Side-chain swaps in a minibinder against an LpdD-like protein

The target is a bacterial LpdD-like chaperone-like domain-containing protein, possibly a single domain of it.

Target sequence: MKVIARLEALGEDLLIVLKGGKSHIGAVAIGEPRPSLRDEGKISATGSVYTFLGHKEDVIAKEMAEEVAKGLRKRTVVVAGMHWDEISPEEIEKVIEACHRLTKKIIKEVRAP

The site combines a strand at the target's N terminus with one face of a helix near its C terminus, where hydrophobic side chains lie among charged ones. The binder has 64 residues.

Starting binder: SNMRIFIFRAGGNIFMAILDPSDPGSRLTEEEDRLLEELKQQDSEEAAARVEAILDKAAAKRKQ

In silico complex, binder last:
């Protein structure tokens, strides 16, 4: 299992292309940073996602877009294309874990110039 | 299992890959590892594109 993320700055906005297995787009997600309603002085994010029929990477893409937008205070778009034929539930969990680790690394790497 | 994360910076862009080395399709040869480390030191868009190509070819090669 291999997951690749390419990050490109578009002005103050961030584009993330998330790839794994067969390359075709399955989801596009947007994270919009905004002031947190719950924690004064903190940033939260509003997320949205468009999912193509038959794809499950929408949850992953939405979570990544939201967390990156929150962590970096940047509008973030995630284009996710991840597909493996006959993937097991165990392998799906590994993909999810990999994407969570990538999300944390993206936030750390973009903050640290 | 310990997943490997590769991080490459090129022309204001960041390229990241995460691999599960327990998966034969994700395993890199010693030559590929050496080349990736060399390319990591080249902060350029060309080097990042070569890294992505190596990672994509390694996966395809393992499944053939």
């Amino acid at each position: 299992m291999k997951v690749i993320a390419r990050l490109e700055a578009l002005g103050e906005d961030l584009l993330i292309v998330l790839k794994g297995g067969k390359s075709h787009i399955g989801a596009v997600a947007i994270g919009e940073p905004r002031p947190s309603l719950r924690d004064e002085g903190k940033i939260s994010a509003t997320g949205s996602v468009y999912t193509f029929l038959g794809h499950k990477e929408d949850v992953i893409a939405k979570e990544m877009a939201e967390e990156v937008a929150k962590g970096l205070r940047k509008r973030t778009v995630v284009v996710a294309g991840m597909h493996w034929d006959e993937i097991s539930p165990e392998e799906i969990e590994k993909v999810i874990e990999a994407c969570h680790r990538l999300t944390k690394k993206i936030i750390k790497e973009v903050r640290a110039p | 299992s310990n997943m490997r994360i590769f991080i490459f910076r090129a022309g204001g862009n960041i390229f990241m890959a995460i691999l599960d080395p327990s998966d034969p399709g994700s395993r890199l040869t010693e030559e590929e590892d050496r080349l990736l480390e060399e390319l990591k030191q080249q902060d350029s868009e060309e080097a990042a594109a070569r890294v992505e190509a190596i990672l994509d070819k390694a996966a395809a090669k393992r499944k053939q």

The binder's second strand pairs with the target's strand through backbone hydrogen bonds, joining binder I14, M16, I18 and D20 to target L7, A5, V3 and M1, respectively. All structures and outcomes here come from computation, not measurement. Each mutant is built on and compared with the current lead, the best design so far.

What does R9M/I14R/M16Q/D23L do to the starting binder? Binder R9 forms a salt bridge with target E109, I14 touches target L7 and E109, M16 lies against target L102, K105, I106 and E109, and D23 hydrogen-bonds to the backbone of target M1. The mutant is expected to reduce affinity greatly, and no reliable binding mode emerges. Polar groups at hydrophobic contacts and a lost charge pair could both contribute.

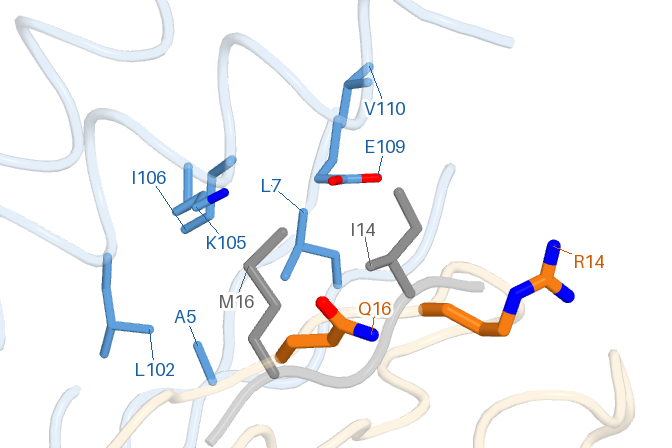
M16Q and I14R are overlaid on the earlier pose near target L7, I106 and E109, with old side chains gray, new ones orange and target residues blue. The close-ups each come from a single predicted structure, whose polar contacts are dashed; the discussion ignores those that don't recur across predictions.

How does M3V fare? Binder M3, on the first strand, rests against target M1, K94 and A98. This swap is expected to reduce affinity, and the binder's placement becomes uncertain. Valine is also hydrophobic, but is probably too short to reach across this surface.

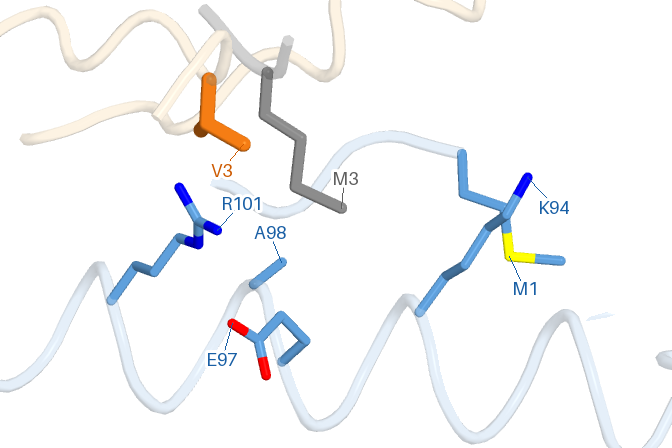
M3V is shown with target M1, K94 and A98.

What follows from S26A? This binder loop serine hydrogen-bonds to the backbone of target M1. Predicted affinity is about the same, so the starting design remains the current lead. Alanine only grazes that methionine, suggesting that the hydrogen bond contributes little.

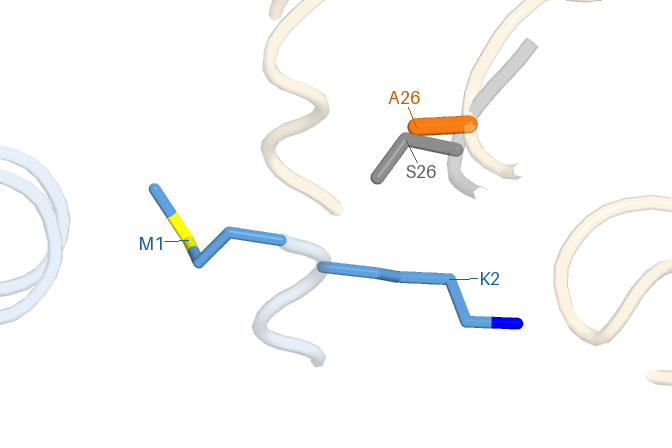
S26A is shown beside target M1 and K2.

What about A59E? Binder A59, on the second helix, just brushes target K2. The swap is expected to enhance affinity and is carried forward. The glutamate hydrogen-bonds to target W84, binder L55 settles against target K2, and binder R62 pairs with target E91, while binder M3 trades target M1 for E97. A longer side chain able to accept a hydrogen bond plausibly helps anchor this helix.

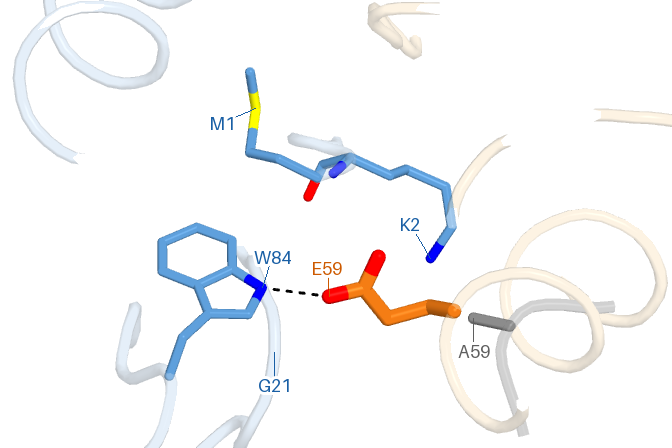
A59E is shown near target K2 and W84.

How does E52M compare? Binder E52, on the same helix, touches target I4 and forms a salt bridge with target K19. Little change in affinity is expected, and the swap is not kept. Methionine retains the contact with target I4 but loses the bridge. Binder L55 gains target I4, while binder F15 loses it and I14 loses target L7, so gains and losses may cancel.

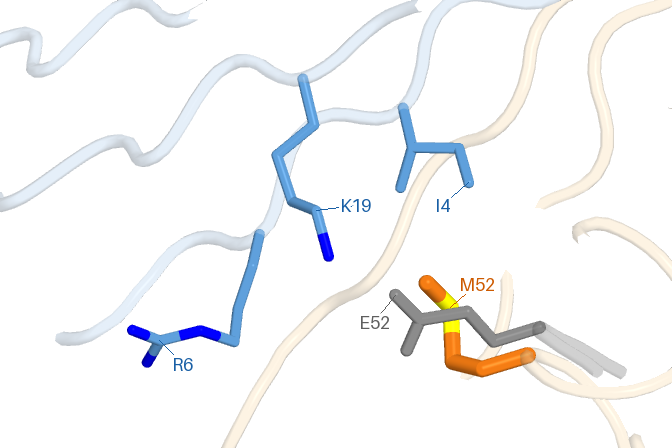
E52M is shown with target I4, R6 and K19.

What happens with S26I/L55Y/E59H? Binder S26 bonds to the backbone of target M1, L55 leans on target K2, and E59 bonds to target W84. Together the swaps are expected to reduce affinity sharply, leaving no dependable pose. Bulkier side chains may crowd the target's N terminus, and the helpful glutamate is gone, but these effects cannot be separated.

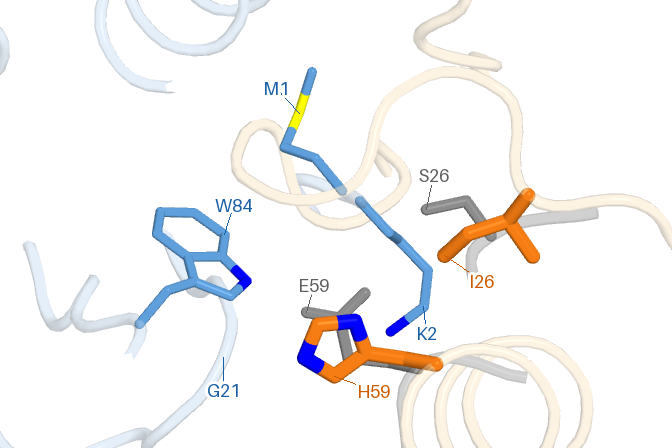
E59H and S26I are overlaid on the earlier pose near target M1, K2 and W84.

What is the effect of M16E/I18L/R62A? Binder M16 covers the target helix around L102 and I106, binder I18 fits among target V3, A98, R101 and L102, and binder R62 pairs with target E91. A large reduction in affinity is expected, and the complex cannot be modelled with confidence. One likely cause is a negative charge placed against hydrophobic residues and near target E109, though the other swaps may add to it.

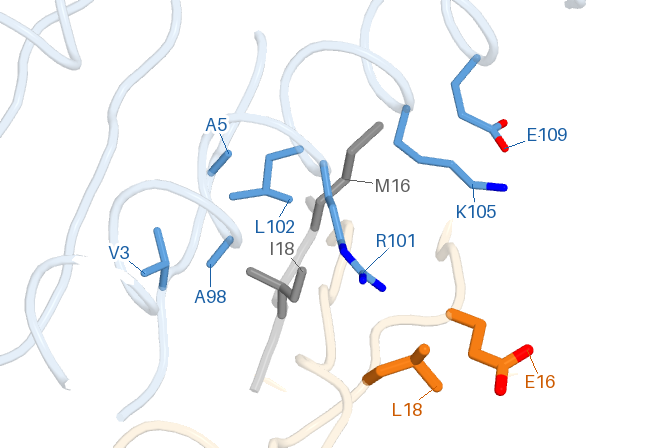
M16E and I18L are overlaid on the earlier pose near target V3, L102 and E109.

What does L19M bring? Binder L19, on the pairing strand, lies against target K2. This swap is expected to enhance affinity, and the mutant becomes the current lead. Methionine touches the same lysine, while binder E59 and R62 gain contact with target M1. Its flexible, unbranched chain may let the neighbouring residues settle around the target's N terminus.

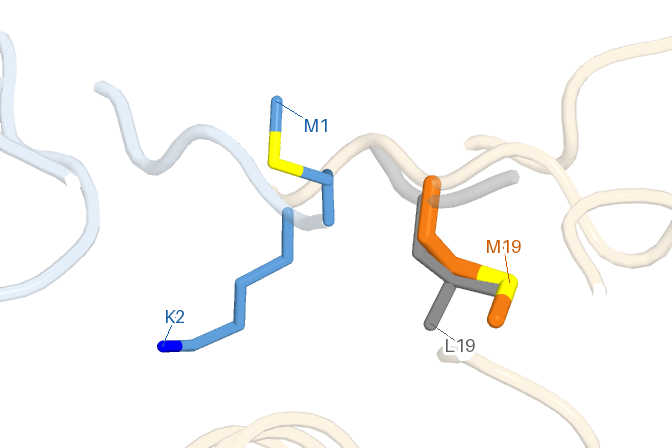
L19M is shown beside target M1 and K2.

How does M16L/I18V/S26A/E59A turn out? Binder M16 and I18 face the target helix, S26 bonds to target M1, and E59 engages target M1, K2 and W84. The combination is expected to reduce affinity greatly. Both strand positions keep their backbone bonds, but L16 misses target E109 and V18 misses target V3 and R101. Binder A26 makes no lasting contact, and A59 merely touches target K2. Since S26A alone was neutral earlier, thinner packing and the lost glutamate are the likelier causes.

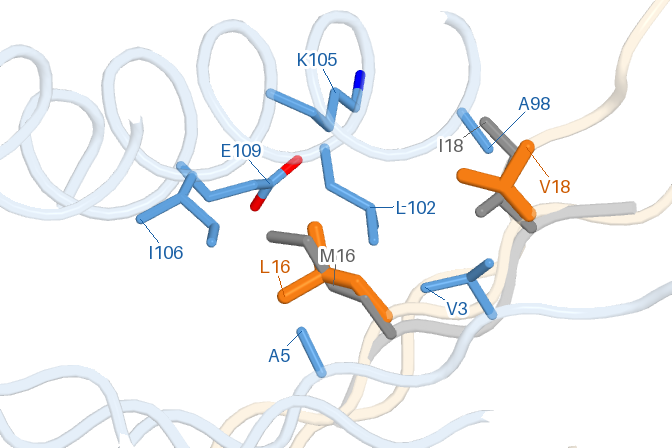
M16L and I18V are shown with target V3, A98, L102 and I106.

What comes of I18A/D56A/K63L? Binder I18 sits between the target's strand and helix, D56 forms a salt bridge with target K2, and K63 grazes target D85. This mutant is expected to reduce affinity. Binder A18 keeps its backbone bond and still touches target A98 and L102, but no longer packs against V3 or R101. Neither of the other new residues holds a contact. An underfilled space and a missing charge pair are both plausible costs.

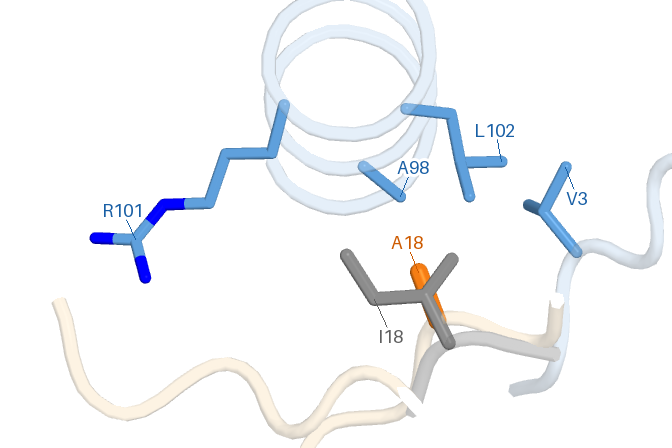
I18A is shown among target V3, A98, R101 and L102.

What of M3F/F15Y/M16F? Binder M3 now touches target K94, E97, A98 and R101, F15 touches target I4 and R6, and M16 spans the target helix from L102 to E109. Expected affinity is essentially unchanged, so the current lead stays. Binder F3 trades target K94 for M1, Y15 loses target I4, and F16 loses target L102. The rings seem to be accommodated, rearranging the packing without a net gain.

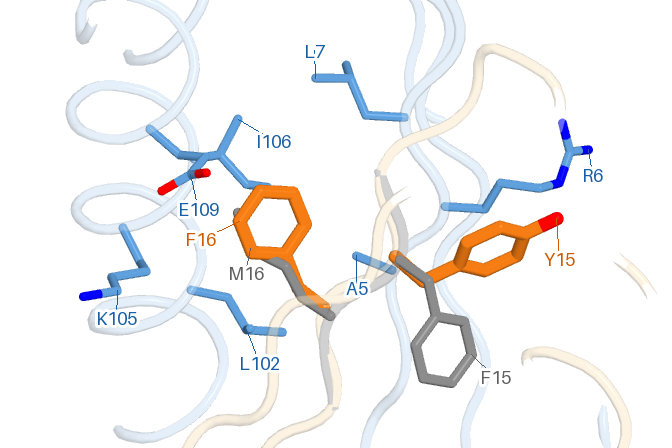
M16F and F15Y are shown with target R6, K105, I106 and E109.

Where does M16I/D20Q/L55F land? Binder M16 lies along the target helix, D20 forms a salt bridge with target K94, and L55 rests on target K2. These swaps are expected to reduce affinity steeply, and no trustworthy pose remains. Glutamine removes the charge that pairs with the lysine, while the branched isoleucine and rigid phenylalanine may fit poorly despite being hydrophobic.

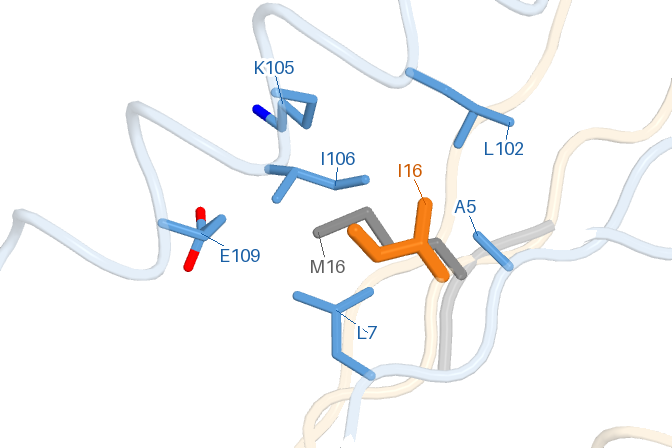
M16I is shown near target L102, K105 and I106.

What does L55E do alone? Binder L55 lies against the lysine at target K2. The swap is expected to reduce affinity greatly, and the binder has no well-defined placement. Although glutamate can pair with lysine, this position probably needs nonpolar packing, and a partly buried carboxylate pays a price for shedding water.

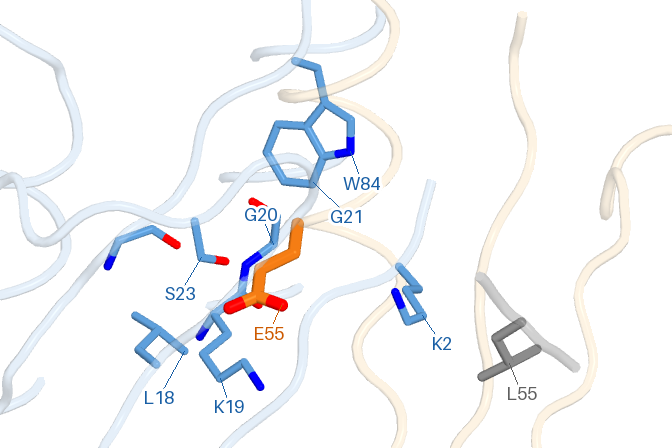
L55E is overlaid on the earlier pose near target K2, K19 and W84.

How does M3F/F15Y/K40M perform? Binder M3 meets the target helix around A98, F15 meets target I4 and R6, and K40, on the binder's first helix, has no persistent target contact. The mutant is expected to enhance affinity and becomes the current lead. Binder F3 keeps the methionine's partners, Y15 keeps only target R6, and M40 stays off the interface. Binder E59 adds packing against target K2, while E52 loses a salt bridge to target R6. The ring at position 3 may cover the helix better, but no single swap can be credited.

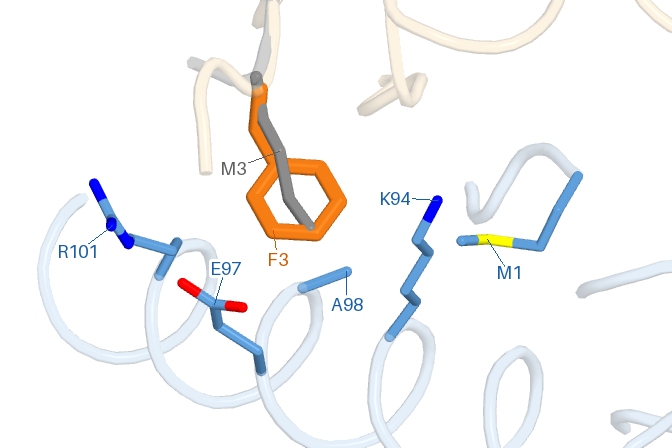
M3F is shown against target K94, E97, A98 and R101.

What results from M16F/E37A/K57A? Binder M16 now touches target K105, I106 and E109, whereas binder helix residues E37 and K57 have no stable target partners. Enhanced affinity is expected, and all three swaps are kept. Binder F16 adds target L7, F3 loses target K94, and the alanines remain out of contact. The ring may help bridge strand and helix. Yet this design differs from the neutral M3F/F15Y/M16F mutant only by E37A/K40M/K57A, so that group appears to matter in a way the contacts do not explain.

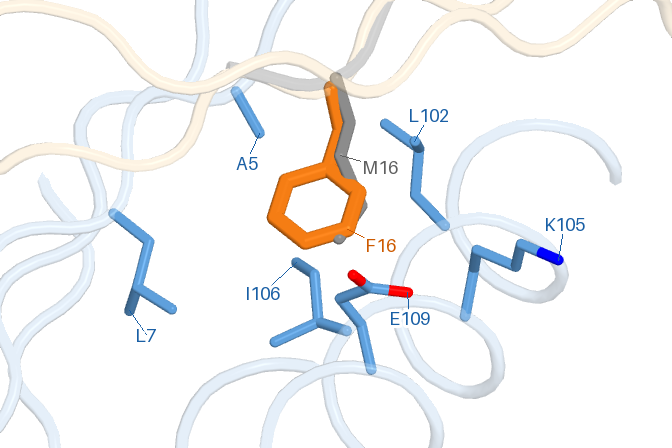
M16F is shown with target L7, K105, I106 and E109.

How does the binder respond to Y15Q/D20E/L55E/D56N? Binder Y15 lies on target R6, D20 pairs with target K94, and L55 and D56 both engage target K2. The set is expected to reduce affinity severely, with no convincing bound arrangement. L55E was very damaging alone and may suffice, although removing the ring at 15 and the charge at 56 could compound it.

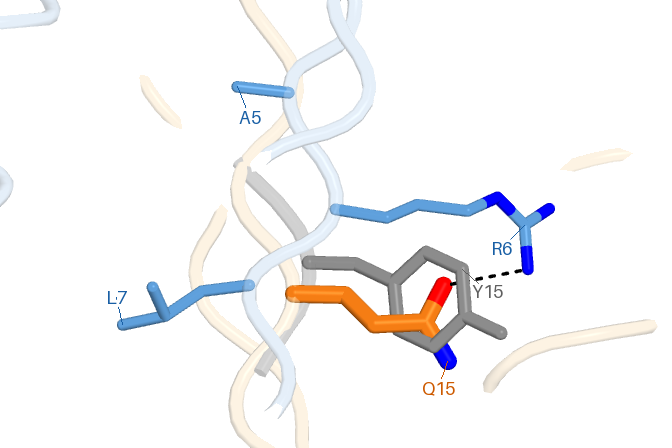
Y15Q is shown beside target A5, R6 and L7.

What does F8W/P21Q/G25A/E52M do? Binder F8, on the first strand, and loop residues P21 and G25 make no sustained target contact, while E52 touches target I4 and pairs with target K19. The mutant is expected to enhance affinity and takes over as the current lead. Binder M52 rests on target I4, which W8 just brushes, and the loop swaps add no contacts of their own. Binder F3 regains target K94, and I5 and I18 reach target R101, although hydrogen bonds from binder D23 to target M1 and binder E59 to target W84 disappear. E52M alone was neutral earlier, so the gain may depend on its companions or on the changed background.

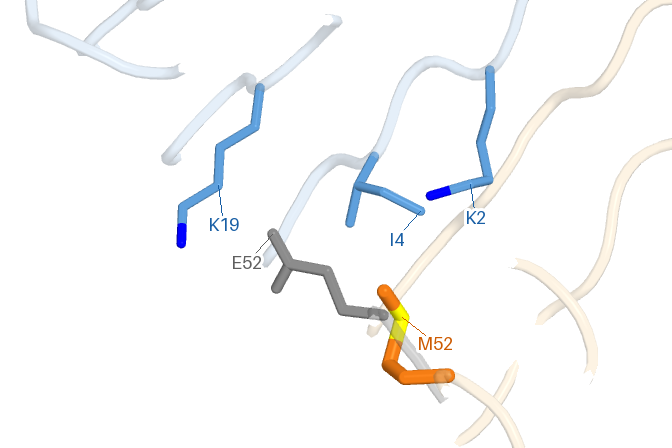
E52M is shown with target K2, I4 and K19.

The best design overall is M3F/F8W/F15Y/M16F/L19M/P21Q/G25A/E37A/K40M/E52M/K57A/A59E, which is expected to enhance affinity greatly over the start.

Final binder: SNFRIFIWRAGGNIYFAIMDQSDPASRLTEEEDRLLAELMQQDSEEAAARVMAILDAAEAKRKQ

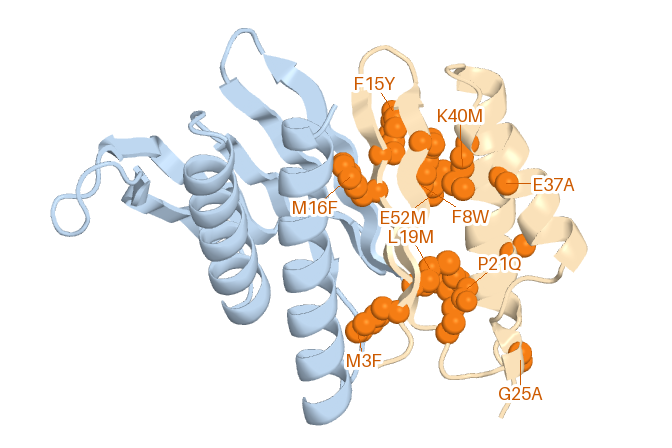
The whole final complex is shown with the target pale blue, the binder pale orange and side chains that differ from the start as orange spheres.

The predictions favor a binder that pairs its backbone with the target's strand through positions 14, 16, 18 and 20 and covers the adjoining helix with substantial hydrophobic side chains. Phenylalanine or methionine suits binder positions 3 and 16, and isoleucine suits 18. Around target K2, they favor nonpolar packing from binder M19 and L55, with negative charge supplied by D56 and E59. The best design also retains the salt bridges from binder R9 to target E109 and from binder D20 to target K94, whereas the polar contacts of binder S26 and E52 appear dispensable.

The clearest things to avoid, each tested alone, are a short valine at binder position 3 and a glutamate at 55. With less certainty, because the swaps came in groups, the predictions also disfavor polar or branched aliphatic residues at 16, smaller residues at 18, aromatic rings at 55, and removal of the acids that face target K2.